The target was a DUF1353 domain-containing protein from Fusobacterium: MPELDEFNLKYYDGKDFVLEKDYRYMVGEKLIHIPAGFKCDLASVPRVFRNIINTYGDHTKAAVIHDFLYRNGNKIGVTRKEADKVFLAVMKEQGVGFFKRQLMYRAVRTFGMFAYKED

The starting binder was a nanobody: QVQLQESGGGLVQPGGSLRLSCAASGRSGRTIEDGWFRQAPGKGREFVASILRFVGITDYTDSVKGRFTISRDNAKNTMYLQMNNLKPEDTATYYCARTEDDYGDRSEEYYNHWGQGTQVTVSS

In silico complex, binder last:
């Protein structure tokens, strides 16, 4: 129920992913709407975890949403802490195991301030 | 500065219900999260529940999960804690709290503003 669209992610230019279609995800009380064409550079996740993040898996939807919120969330009122909590919540909803989701969440809590866009 | 005021505490039998309210007034910075903590006699203050200001994601300590529900009404600048199926171990002073910090989690040290507390007593 939290997902309103199919997740259509495609590999772009050998290192980035791009959404081919709009992707809407209901989390908490808000609908997160990521437009088609969004390029996911995964810069919102610390370098030490990028080997995991670059592999498609149970975490991928959460990572894309997190990347979107780090670059665009401030414009719609989503703070860095909120984006990080969304990351954790979506990972849990998508079945990411407890230890993996806690490690990835703590990584963005600790290091994500260098990636979150404040404009 | 923001002022927080709890209400709705009282004496209730085991299995009963109470609804706590936390009204906020005054000026505050950018609020990130509102929460409830409780303190039983002779114990430290412990996290109960929280709700994020904008996205509304909730969090609960394990012992209240499924029994307590945090909610809010942003138009009234008020948050609530619906407490169902109350047990004697829920007896405590309940505090609402608010943080404007973009770090921390369930620890009381990360909350900047506190109410004065309301007593909840569950007697068998």
């Amino acid at each position: 129920m939290p997902e309103l669209d199919e997740f259509n992610l495609k590999y772009y230019d050998g290192k980035d992913f791009v959404l081919e279609k709009d992707y809407r995800y209901m989390v908490g009380e808000k609908l997160i709407h990521i437009p088609a064409g969004f390029k996911c550079d995964l810069a919102s996740v610390p370098r030490v975890f990028r080997n995991i993040i670059n592999t498609y898996g149970d975490h991928t939807k959460a990572a894309v949403i997190h990347d979107f919120l780090y670059r665009n969330g401030n414009k719609i009122g989503v703070t860095r802490k909120e984006a990080d909590k969304v990351f954790l919540a979506v990972m849990k909803e998508q079945g990411v195991g407890f230890f993996k989701r806690q490690l990835m969440y703590r990584a963005v809590r600790t290091f994500g301030m260098f990636a979150y866009k404040e404009d | 500065q923001v002022q927080l005021q709890e209400s709705g505490g009282g004496l209730v039998q085991p299995g009963g219900s109470l609804r706590l309210s936390c009204a906020a007034s005054g000026r505050s910075g950018r609020t990130i999260e509102d929460g409830w903590f409780r303190q039983a006699p002779g114990k430290g203050r412990e996290f109960v529940a929280s709700i994020l200001r904008f996205v509304g994601i909730t969090d609960y300590t394990d012992s209240v999960k499924g029994r307590f529900t945090i909610s809010r009404d942003n138009a009234k600048n008020t948050m609530y804690l619906q407490m169902n199926n109350l047990k004697p171990e829920d007896t405590a002073t309940y505090y609402c709290a608010r943080t404007e910090d973009d770090y921390g989690d369930r620890s009381e040290e990360y909350y900047n503003h506190w109410g004065q507390g309301t007593q909840v007593t569950v007697s068998s």

Residues are numbered sequentially along each chain, without an antibody scheme. All structures and effects on binding were computed, and none was measured.

The site combined charged helical residues (target R80, K81, E82, K85 and R109) with nonpolar ones (target V27, V78 and V86). The binder's CDR2 loop covered these valines, CDR1 lay against target T79 and K81, and CDR3 reached target R80 and R109.

## Design 1

With L to P at position 52, F to I at 54 and D to N at 102, predicted binding was far weaker than at the start. No reliable pose emerged. Proline may have distorted CDR2, and neutral asparagine could not retain the salt bridge to target R80.

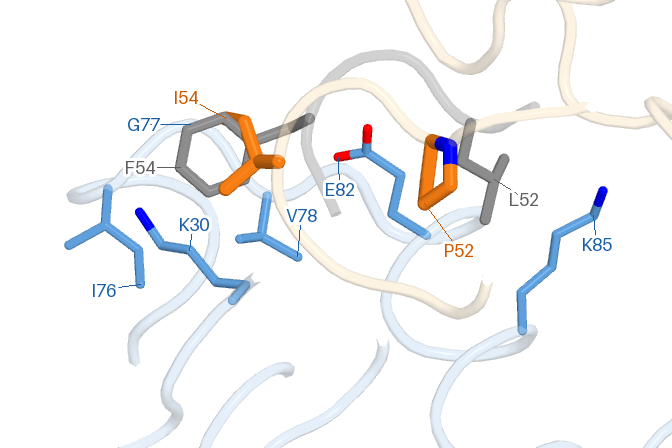
F to I at position 54 and L to P at 52 near target V78 and E82, with old side chains gray, new ones orange and target residues blue. These views use one predicted model apiece and draw its polar contacts as dashes; the description keeps to bonds found in a majority of the models.

## Design 2

The binder carrying L to I at position 52, G to L at 56 and D to Y at 105 fell far below the start in predicted binding and could not be placed confidently. Leucine may have crowded target G28 and E29, while tyrosine lacked the charge that had paired with target R106.

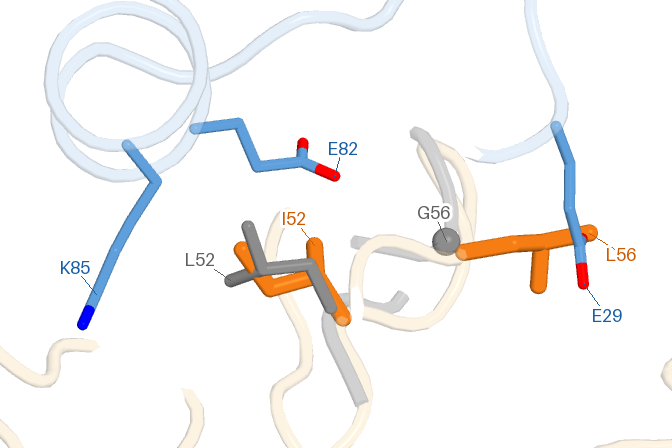
L to I at position 52 and G to L at 56, overlaid on the earlier pose beside target E29, E82 and K85.

## Design 3

When the binder took on F to Y at position 54, V to F at 55 and Y to Q at 103, its predicted engagement was enhanced. F55 kept the backbone hydrogen bond to target E29 and additionally reached target V27 and I32, suggesting that the ring filled this nonpolar patch better. Q103 gained hydrogen bonds to target R80 and R109, whereas Y54 touched less than its predecessor. This became the working design.

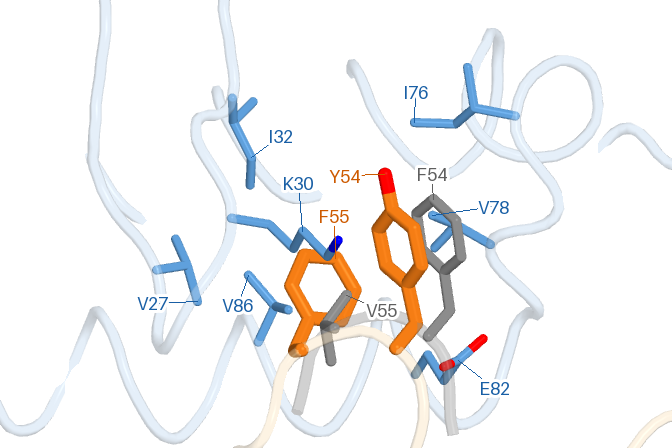
V to F at position 55 and F to Y at 54 near target V27, I32 and V78.

## Design 4

The prediction for I to Y at position 57, D to P at 101 and D to Y at 102 was a loss in affinity against the working design. The pose shifted, and Y57 left target V86 for G28 and E93. Y102, perhaps too bulky, lost the aspartate's hydrogen bonds to target T79, R80, K81 and R109.

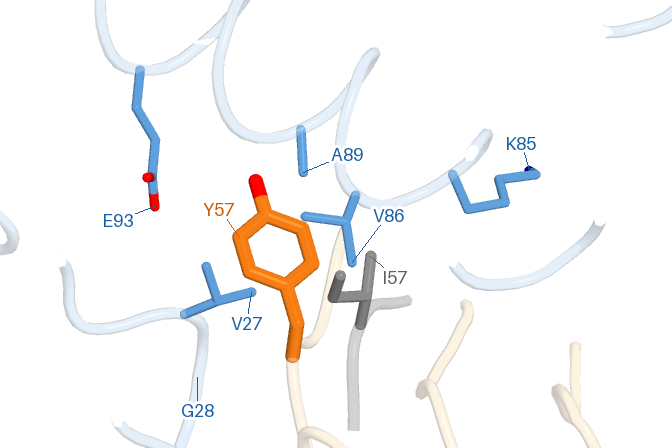
I to Y at position 57 near target V27, V86 and E93.

## Design 5

Changing F to N at position 55, D to Q at 59 and Q to E at 103 left a far weaker predicted binder, without a dependable pose. A small polar amide was probably a poor substitute for the ring among the target's valines, although its effect was not isolated.

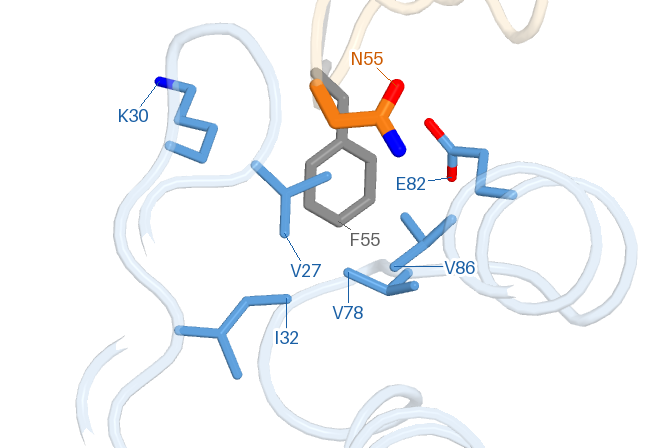
F to N at position 55, overlaid on the earlier pose beside target V27, V78 and V86.

## Design 6

For S to D at position 50, D to W at 102 and Q to Y at 103, computed binding went down sharply, and the pose was uncertain. Both replaced CDR3 residues had hydrogen-bonded to target R80, an arrangement that tryptophan in particular may have disrupted.

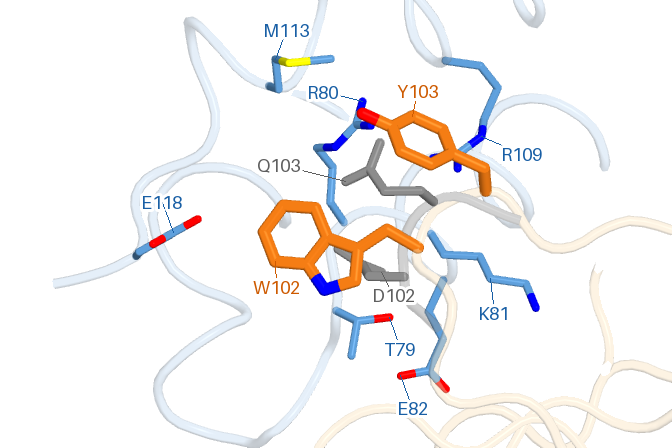
D to W at position 102 and Q to Y at 103 near target R80 and R109.

## Design 7

With I to Y at position 32, I to L at 57 and Q to G at 103, predicted binding was about unchanged. Y32 lost steady contact, G103 gave up the bond to target R80, and L57 traded target A89 for K85. New contacts from binder T31 and Y54 may have compensated. Design 3 was retained.

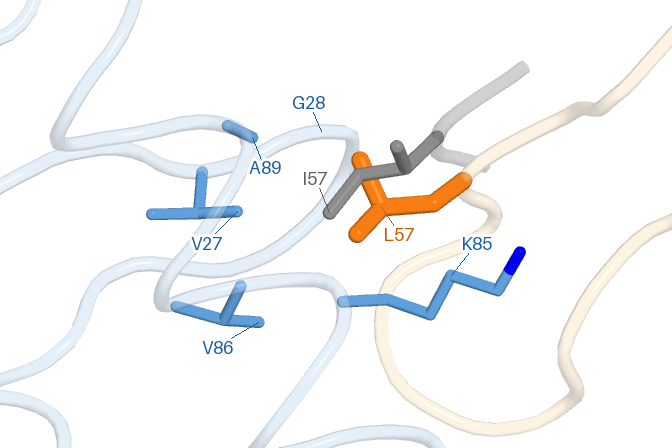
I to L at position 57 near target V27, K85 and V86.

## Design 8

A binder carrying F to I at position 55, D to N at 102 and G to V at 104 greatly underperformed the working design in modelled binding. No trustworthy pose was available to explain this, but the changes removed an aromatic ring, a charge beside target R80 and a flexible glycine whose backbone had bonded to target K81.

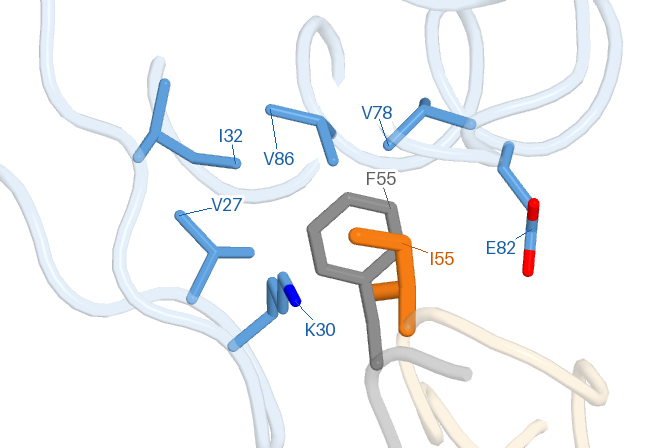
F to I at position 55 near target V27, I32 and V86.

## Design 9

Once the binder took on L to G at position 52, D to E at 102 and G to R at 104, its expected engagement was impaired. Lacking a side chain, G52 could not rest against target E82 and K85 as leucine had. The longer E102 lost hydrogen bonds to target T79 and K81, while R104 preserved its position's backbone bond.

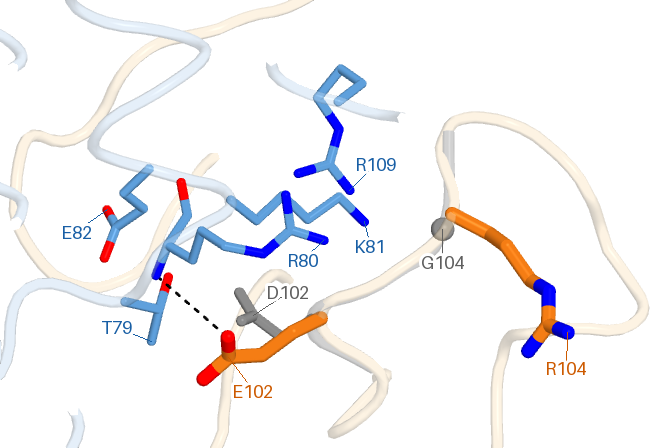
D to E at position 102 and G to R at 104 near target T79, R80 and K81.

## Design 10

The forecast for I to L at position 32, D to N at 101 and D to F at 102 was a large loss in affinity. No convincing complex formed, possibly because a phenyl ring cannot replace aspartate in accepting hydrogen bonds from the target backbone.

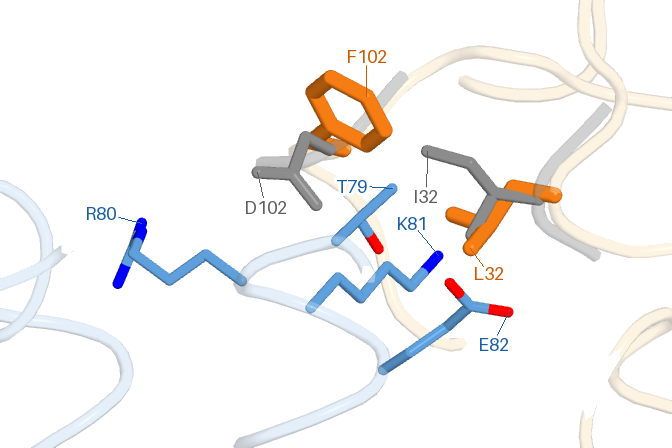
D to F at position 102 and I to L at 32 near target T79, R80 and K81.

## Design 11

Changing Y to L at position 54, I to T at 57 and G to K at 104 left a weaker predicted binder. The smaller, more polar T57 only grazed target V27 and A89. The pose moved, and target K81 lost its bonds to binder positions 33 and 104.

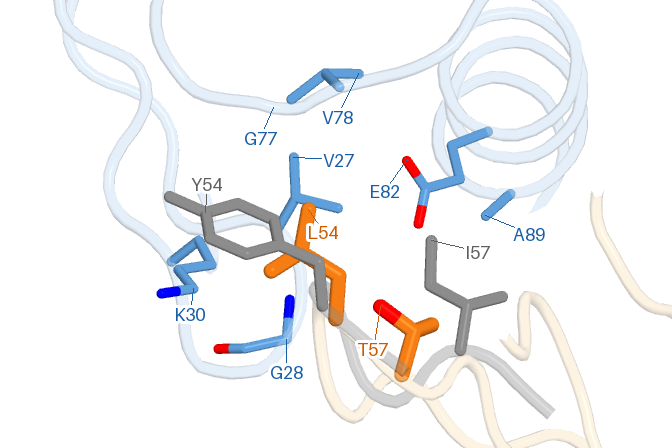
Y to L at position 54 and I to T at 57 near target V27, V78 and A89.

## Design 12

For Y to I at position 54, I to V at 57 and Q to R at 103, computed binding stayed roughly level. V57 loosened its contact with target V27 and A89, and R103 made no bond to target R80. Added contact between I54 and target G77 and E82 may have offset this. Design 3 remained the working design.

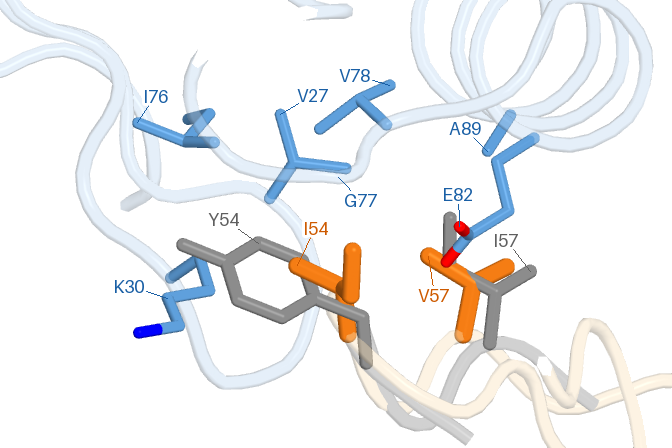
Y to I at position 54 and I to V at 57 near target V27, G77 and E82.

## Design 13

With T to P at position 31, D to M at 34 and Y to N at 54, predicted binding was stronger. N54 exchanged contact with target K30 and V78 for a hydrogen bond to target E82, and the CDR3 backbone gained bonds to target K81 and R109. Neither P31 nor M34 touched the target steadily, so any contribution was presumably indirect. All three changes were carried forward.

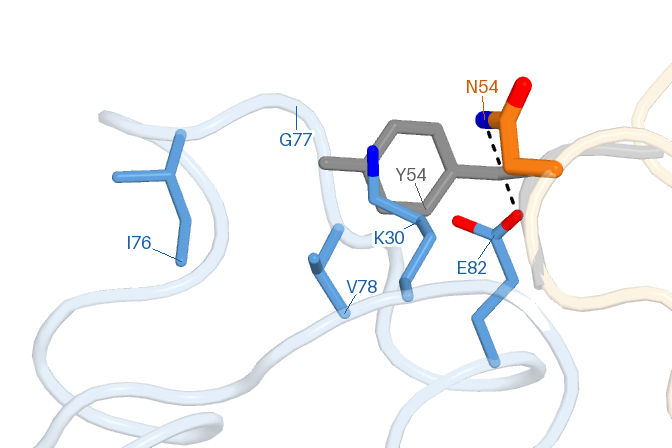
Y to N at position 54 near target K30, V78 and E82.

## Design 14

The binder carrying I to Y at position 32, R to W at 53 and I to L at 57 outperformed design 13 in predicted binding and replaced it. L57 added target K85 while keeping V27, V86 and A89, and P31 settled against target T79. Y32 and W53 made no lasting contact, and N54 lost its hydrogen bond, so the contacts explained the gain only partly.

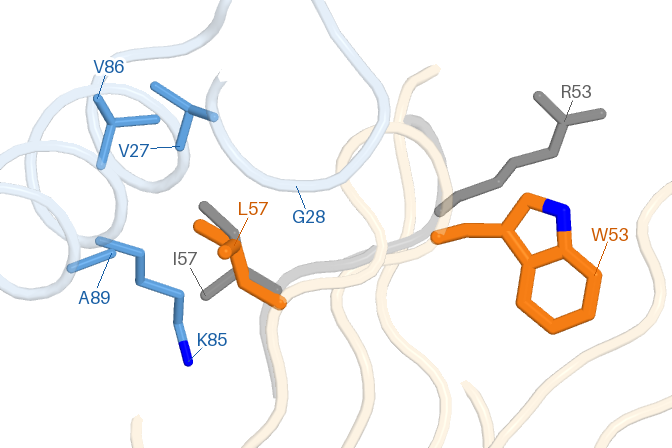
I to L at position 57 and R to W at 53, with target V27, K85 and A89.

## Design 15

When the binder took on P to M at position 31, N to I at 54 and D to E at 102, its modelled engagement was impaired. M31 lost the proline's contact with target T79 and E82, while I54 met target K30. E102 kept the aspartate's hydrogen bonds, but neighbouring Q103 lost its bond to target R80.

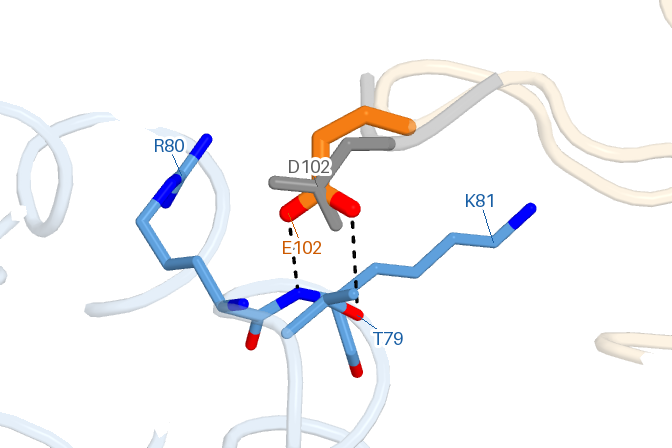
D to E at position 102 near target T79, R80 and K81.

## What the predictions favored

Design 14 was best overall, with a confidently modelled interface and far better predicted binding than the start: QVQLQESGGGLVQPGGSLRLSCAASGRSGRPYEMGWFRQAPGKGREFVASILWNFGLTDYTDSVKGRFTISRDNAKNTMYLQMNNLKPEDTATYYCARTEDDQGDRSEEYYNHWGQGTQVTVSS

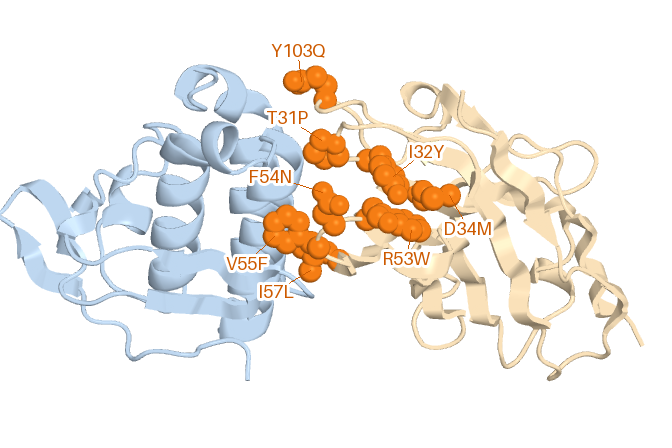
The final complex, with the target pale blue, the binder pale orange and side chains differing from the start as orange spheres.

Because changes always came together, preferences at single positions remained inferences. The predictions favored a hydrophobic CDR2, with aromatic F55 among target V27, I32, V78 and V86, flanked by aliphatic L52 and L57. They also favored a short acidic side chain, D102, against target T79 to K81, since every design replacing it fared worse. Around these, binder E33 paired with target K81 and K85, binder R72 paired with target E29, and compact P31 rested on target T79.

Binder positions 54 and 103 tolerated varied chemistry. The predictions disfavored designs that removed the ring at 55, put aromatic bulk at 102, placed tyrosine or threonine at 57, or replaced L52 or G104.